Scientist: The target is a bacterial FAS1-like dehydratase domain-containing protein, with the sequence MPMNPAREGTWYAPVRFEVREEHVSRFARAVGDDGSFVPPTFVTAPEISAGLAQAVADAELGLDFARVVHSEQEYEWSRPVRVGDVLEVVSQVESIRTKGGHEFLTLRTEIRDADGDLVVVARSSLVVRGNT

The starting nanobody, numbered sequentially along its chain, is QVQLVESGGGLVQPGGSLRLSCAASRSTISFSVMGWYRQAPGKERESVASHLFVNLTHYADSVKGRFTISRDNAKNTVYLQMNSLKPEDTAVYYCTTYDLQTFEESWGQGTQVTVSS

Backbone model:
């Protein structure tokens, strides 16, 4: 039931993510953006394709996503994402903590372009309700 | 393909409140942008609210401060709490998904909300 603290520090395998105009346009529409630029929140798509999907699939971590009751996002941008970018997305289980019957998971995702230049560092902080 | 079923619509007086629910089945909504759209008679369908992964939300200006979108991952359900309702909020409300892994979009059948004296 609780997440496995031994997974703290784990890096997941790199994931390739291509920023296609069609997907950006559908995303912009879904979030009520006019679509003039890639919405900054589009970065959640590569973030989910790597770190979150990998963490949920990691049976040794034991993340029960159905019990996530709160989440926060932080982004440290070096440049905006652009249509046509081919991104390398690499995620780490940055920390696992337990406090007050809740568990706290931070996933750090580094996103680089095809030249290896940093685009953004994202952190997803999840609060997972403990069970009784 | 995810299946979406909306509920909670109805007739309410101006200033009242309603809570819409959208139950998802056949797939988890964990990796999706969830959204609410509405279409009033004779109008185009418009975005009302969206909920991205990890508490990233967006609201149309006309509903900001009055409507709140939320989700319950354990129940695979998204909600729209509608407060301080106005006659101009009268519409069919649709639940939507946009899967961030597959980029597929799905729509519910809609639920009627009517704000009238």
């Amino acid at each position: 039931m609780p997440m496995n603290p031994a997974r703290e520090g784990t890096w997941y395998a790199p994931v390739r993510f291509e920023v296609r105009e069609e997907h950006v346009s559908r995303f912009a529409r879904a979030v009520g953006d006019d679509g003039s630029f890639v919405p900054p929140t589009f970065v959640t798509a590569p973030e989910i394709s790597a770190g979150l999907a990998q963490a949920v699939a990691d049976a040794e971590l034991g993340l029960d996503f159905a019990r996530v009751v709160h989440s926060e996002q932080e982004y440290e941008w070096s440049r905006p994402v652009r249509v046509g970018d081919v991104l390398e997305v690499v995620s780490q289980v940055e920390s696992i903590r337990t406090k007050g019957g809740h568990e706290f998971l931070t996933l750090r995702t580094e996103i680089r372009d095809a030249d290896g230049d940093l685009v953004v560092v994202a952190r997803s902080s999840l609060v997972v309700r403990g069970n009784t | 393909q995810v299946q979406l079923v909306e509920s909670g619509g109805g007739l309410v007086q101006p200033g009242g409140s309603l809570r819409l629910s959208c139950a998802a089945s056949r797939s988890t909504i964990s990796f999706s942008v969830m959204g609410w759209y509405r279409q009033a008679p004779g109008k185009e369908r418009e975005s009302v609210a969206s909920h991205l992964f990890v508490n990233l939300t967006h609201y149309a200006d006309s509903v900001k401060g009055r409507f709140t979108i939320s989700r319950d991952n354990a129940k695979n359900t998204v909600y729209l709490q509608m407060n301080s309702l106005k006659p101009e909020d009268t519409a069919v409300y649709y639940c939507t998904t946009y899967d961030l892994q597959t980029f597929e979009e799905s729509w519910g059948q809609g639920t009627q909300v009517t704000v009238s004296s």

Colleague: All structures and binding effects here are computed, not measured.

Scientist: If we make F31→V in the binder's CDR1 and N55→S in CDR2, do we lose affinity?

Colleague: No, predicted affinity is about the same. Valine still touches the target's I48 but gives up L52 and V56. Serine hydrogen-bonds to the backbone of target S71, without asparagine's bond to H70. The starting design remains our reference, the best so far.

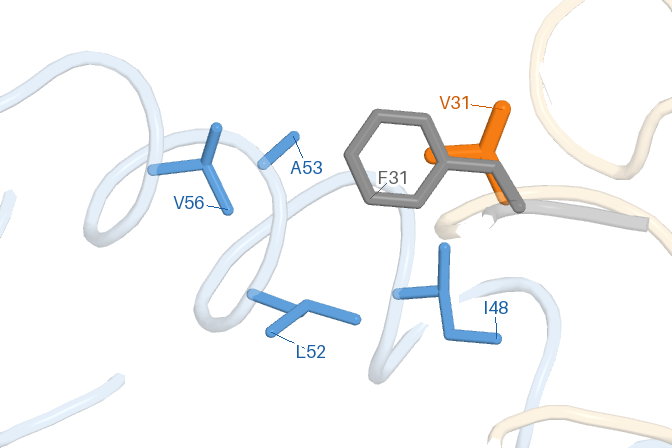
F31→V beside target I48, L52 and V56, with the old side chain gray, the new one orange and target residues blue. Each close-up shows one of several predicted models, with close polar atoms joined by dashes; a bond that most other predictions lack is treated as absent in the text.

Scientist: Imagine a version differing only by F53→S in CDR2. How would it compare?

Colleague: Its predicted affinity is higher, so it becomes the reference. Phenylalanine lay against target I48, L52 and F65, while serine has no steady partner. However, binder V54 now reaches target H70, and binder Q101 reaches I48. Removing the ring may let the loops settle better.

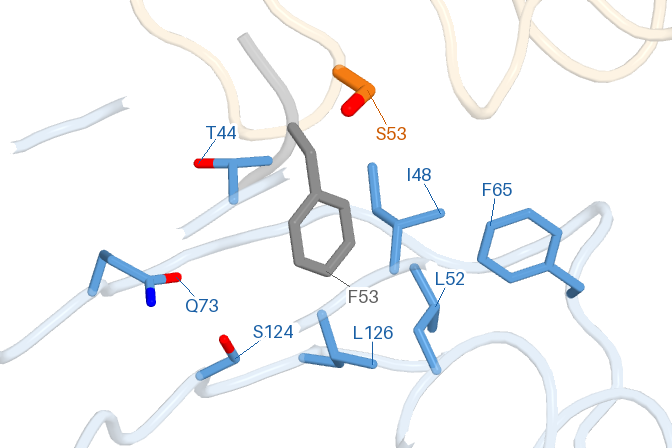
F53→S near target I48, L52 and F65.

Scientist: Will the target be bound less tightly after Y98→F in CDR3?

Colleague: No, about equally tightly in the prediction, and the reference stands. The hydrogen bond to the backbone of target H23 goes, but the ring stays against R26 and F27, while other contacts shift. The hydroxyl seems dispensable.

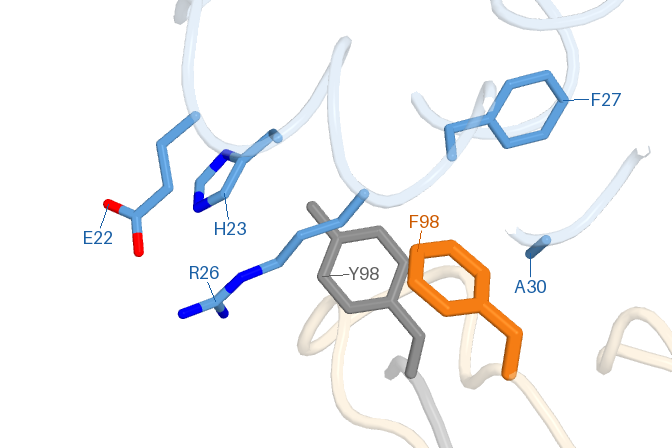
Y98→F beside target H23, R26 and F27.

Scientist: How does the Y98→D variant compare with the reference?

Colleague: It is predicted to fall far short. Aspartate forms a salt bridge with target R26 but loses H23 and F27, and binder L100 and F103 each lose a contact. A charge pair apparently cannot replace the ring's packing on this helix.

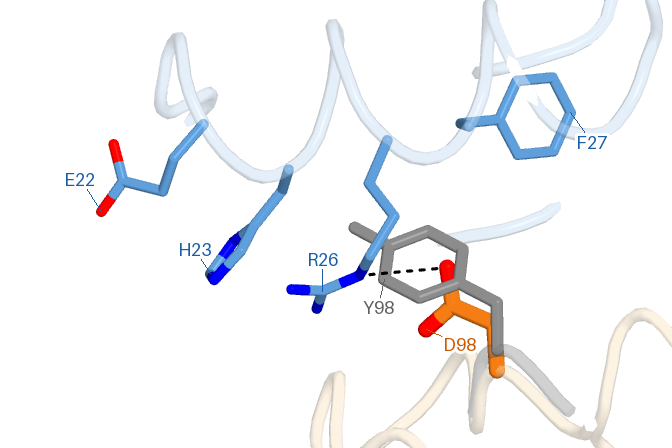
Y98→D beside target H23, R26 and F27.

Scientist: Does H58→K in CDR2 cost us affinity?

Colleague: No, we gain predicted affinity, and this is the new reference. Histidine rested against target V31 and G32; lysine hydrogen-bonds to the G32 backbone, which plausibly suits its long, flexible donor. Binder S50 also gains a bond to the target's V31 backbone.

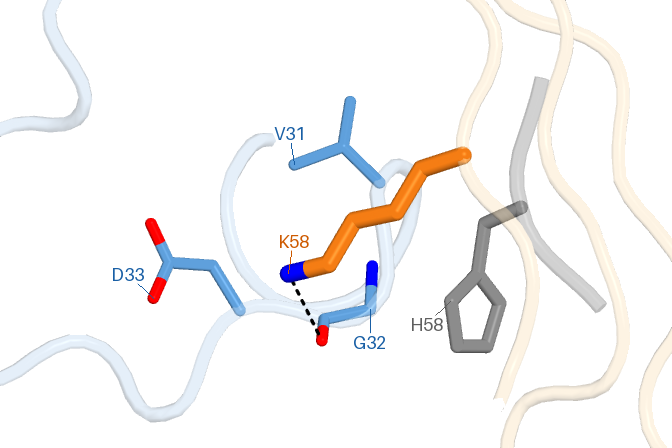
H58→K beside target V31 and G32.

Scientist: Suppose we combine N55→G with K58→H. Where does affinity land?

Colleague: Far below the reference, by the prediction. Glycine makes a backbone bond to target S71 but lacks asparagine's contacts with E72 and Q73. Histidine trades the bond to target G32 for one to V31. Undoing the lysine gain probably contributes, and glycine may loosen the loop, but their shares are unknown.

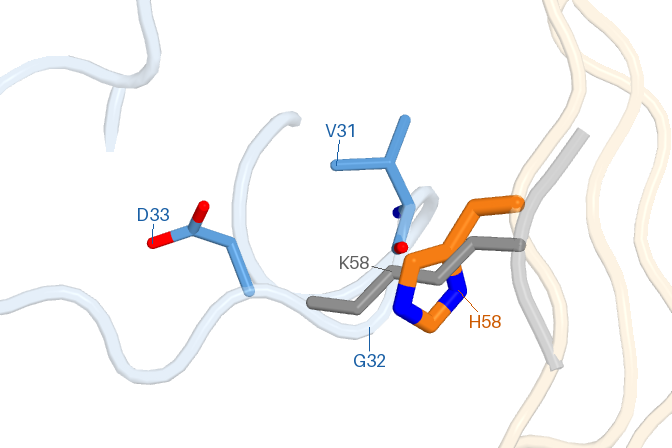
K58→H beside target V31 and G32.

Scientist: Is binding weaker after F31→Y in CDR1 and S50→Y in CDR2?

Colleague: No, it is predicted to be tighter, and both substitutions enter the reference. Binder Y31 keeps the hydrophobic patch of target I48, L52 and F65. Binder Y50 rests on target V31 without serine's hydrogen bond, and K58 loses its bond too. Meanwhile binder V54 pairs backbones with target H70, and E105 reaches target R26. Neither tyrosine can be credited alone.

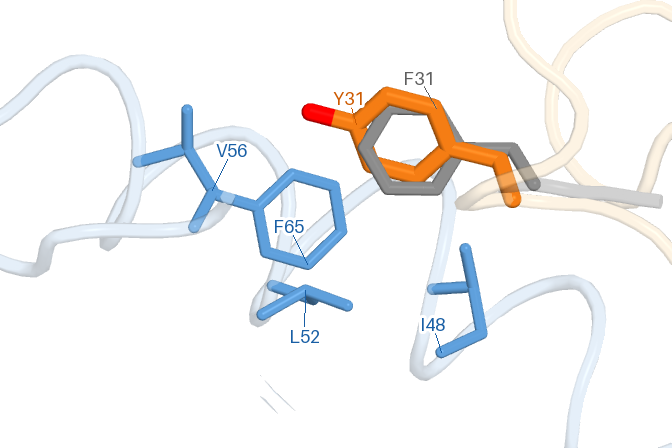
F31→Y beside target I48, L52 and F65.

Scientist: How does Y50→S with L52→I, both in CDR2, measure up?

Colleague: It closely matches the reference in predicted affinity and is not carried forward. Serine still touches target V31. Isoleucine keeps leucine's contacts with target F27 and T44 and adds V31 and T41, perhaps making up for the missing ring.

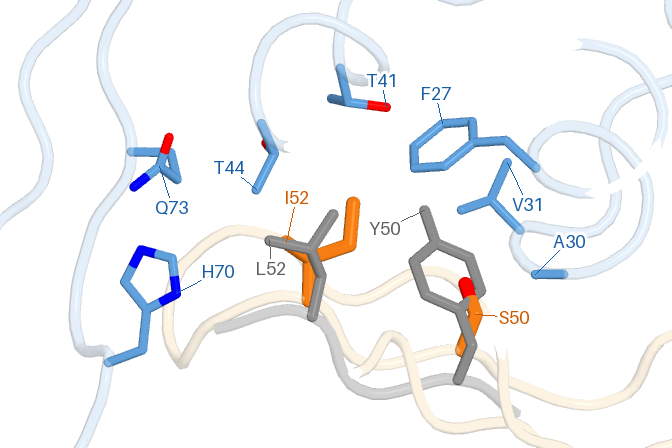
L52→I and Y50→S near target F27, V31, T41 and T44.

Scientist: If we make V54→L and L56→I in CDR2, do we lose affinity?

Colleague: Yes, predicted affinity falls sharply. Position 54 loses its backbone bond with target H70, position 56 lets go of T41, and binder N55 loses its bonds to S71 and Q73. CDR2 pairs with a target strand here, and one or both new shapes seem to disturb that pairing.

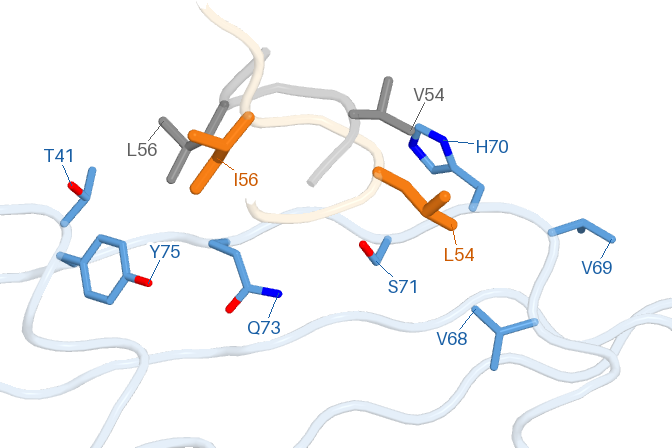
V54→L and L56→I near target T41, H70, S71 and Q73.

Scientist: Picture the reference with only F103→I in CDR3. How would it compare?

Colleague: Its predicted affinity is much lower. Isoleucine still touches target F17 and H23 and keeps the backbone bond to R26; only binder E105's packing on R26 disappears. That hardly explains the drop, though a flat ring may fit better than a branched chain.

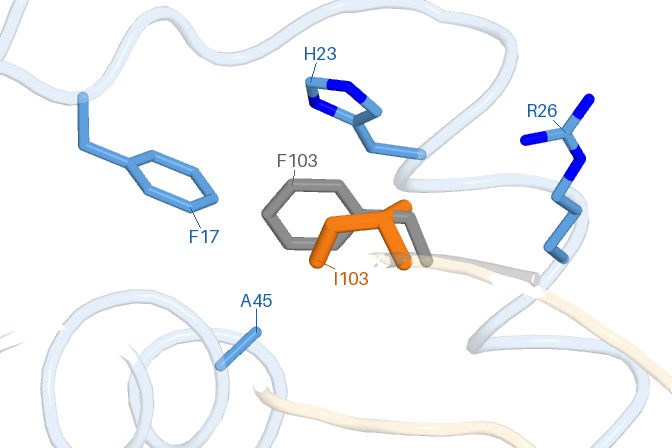
F103→I beside target F17, H23 and R26.

Scientist: Will the target be held less tightly after Q101→L in CDR3?

Colleague: No, about as tightly in the model, so glutamine stays. Leucine keeps the contact with target S49 and adds I48, without evident benefit.

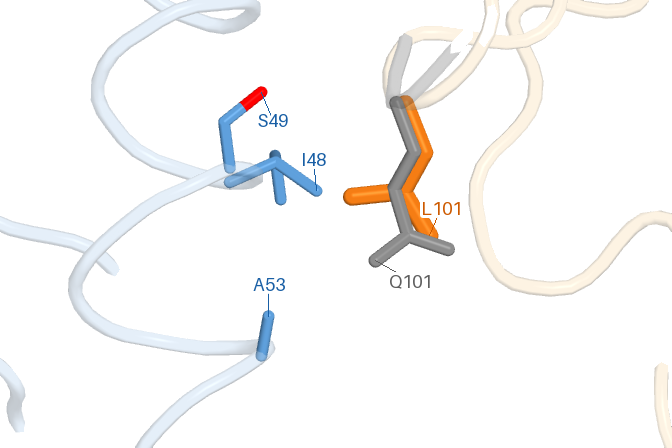
Q101→L beside target I48 and S49.

Scientist: How does Y98→W fare against the reference?

Colleague: It falls well short in predicted affinity. Tryptophan covers target H23, R26, F27 and A30 but loses the hydrogen bond, while binder Y31, V33 and S53 each lose a contact. Since phenylalanine manages without that bond, the likelier cause is bulk shifting the binder.

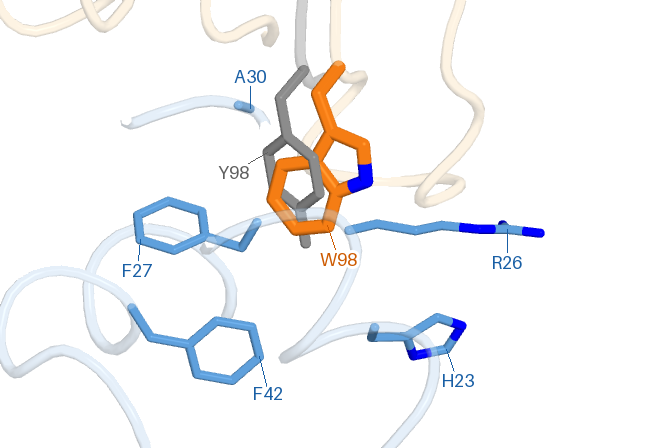
Y98→W beside target H23, R26, F27 and A30.

Scientist: Do we lose affinity with L52→F and Y98→W together?

Colleague: Yes, the predicted loss is large. The model cannot place this binder with confidence, so its contacts cannot be read. Both original residues touch target F27, and enlarging them may crowd it, but tryptophan alone already does badly.

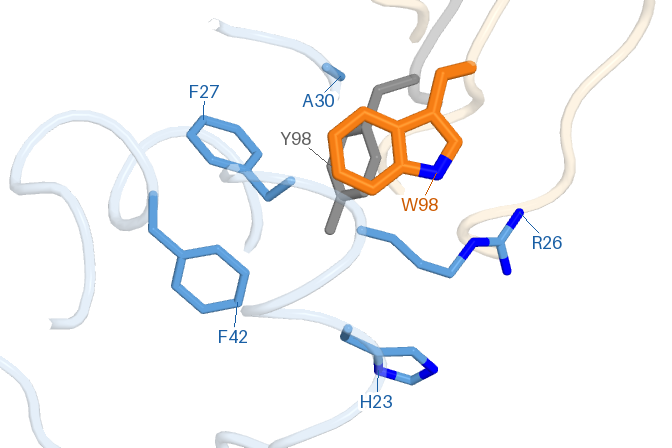
Y98→W near target H23, R26, F27 and A30.

Scientist: Imagine changing only N55→L. How would affinity compare?

Colleague: It is predicted to be much lower. Leucine lies against target E72 and Q73 but loses the bonds to S71 and Q73, and binder V54 unpairs from H70. Given the earlier tolerance of serine and the loss in the glycine variant, this strand seems to favor a small polar side chain.

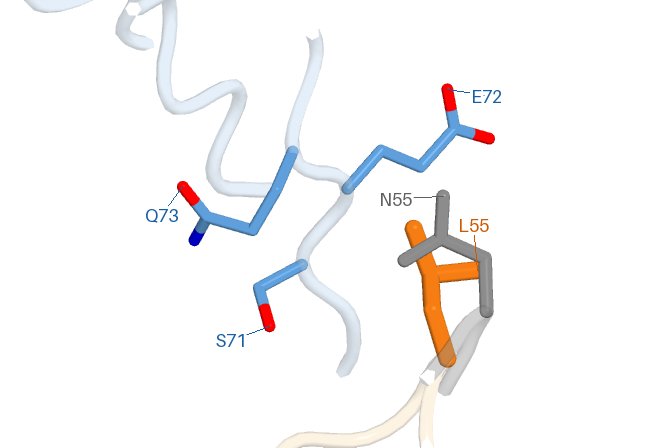
N55→L beside target S71, E72 and Q73.

Scientist: Is the target bound less tightly after Y50→F?

Colleague: Yes, far less tightly in the prediction. The ring still touches target V31, but binder L52 loses target F27, and E105 loses its packing on R26 and R29. The hydroxyl had no evident bond to the target, so the cause is unclear. Tyrosine and the tolerated serine both carry one, which hints that polarity helps.

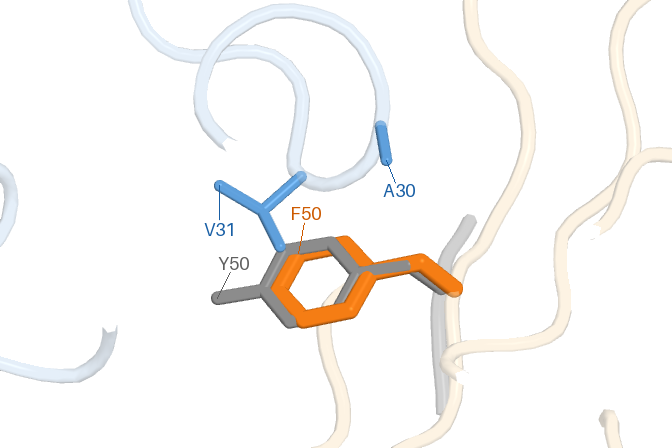
Y50→F beside target A30 and V31.

Scientist: And how does Q101→Y compare?

Colleague: It closely matches the reference in predicted affinity, and the reference stays. Like leucine, tyrosine adds target I48 to the S49 contact, suggesting a permissive position.

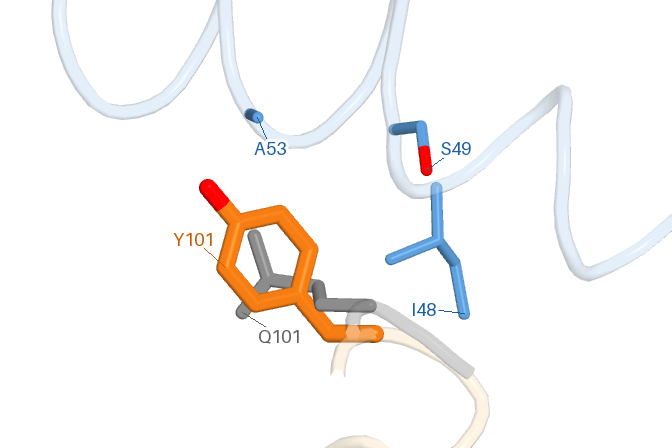
Q101→Y beside target I48 and S49.

Scientist: Which design comes out best overall?

Colleague: The one carrying F53→S, H58→K, F31→Y and S50→Y. It is predicted to bind far better than the start, with a confidently modelled interface. Its sequence is QVQLVESGGGLVQPGGSLRLSCAASRSTISYSVMGWYRQAPGKERESVAYHLSVNLTKYADSVKGRFTISRDNAKNTVYLQMNSLKPEDTAVYYCTTYDLQTFEESWGQGTQVTVSS

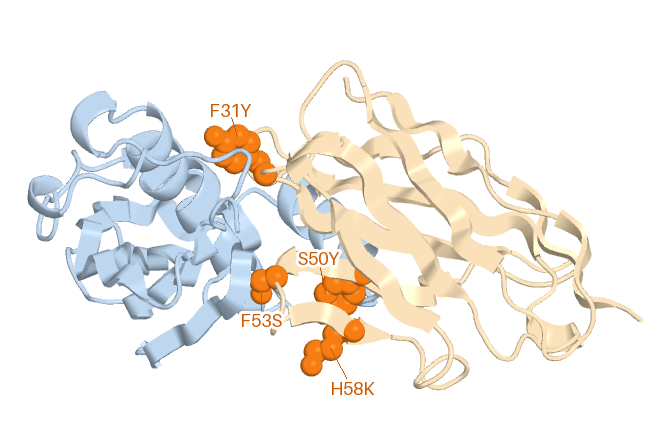
The final complex, with the target pale blue, the binder pale orange and side chains that differ from the start as orange spheres.

Scientist: What does this target want from a binder?

Colleague: The predictions favor covering its helices with well-fitted aromatic and aliphatic side chains. On the target's H23 to V31 stretch, that means tyrosine or phenylalanine at binder 98, phenylalanine at 103 and tyrosine at 50, although serine at 50 works alongside I52. Binder L52 and L100 lie against target F27 and T44, Y31 covers target I48, L52 and F65, and E105 forms a salt bridge with target R29.

Along the target's H70 to Q73 strand, they favor preserving CDR2's backbone pairing, with small S53, V54, polar N55 and L56. Lysine is preferred to histidine at binder 58, although its hydrogen bond does not persist, and 101 accepts varied side chains.

They disfavor aspartate or tryptophan at 98, isoleucine at 103, phenylalanine at 50 or 53, leucine at 55, and L54 combined with I56. Extra hydrophobic contact alone brings no reliable predicted gain, especially where it disturbs the strand pairing.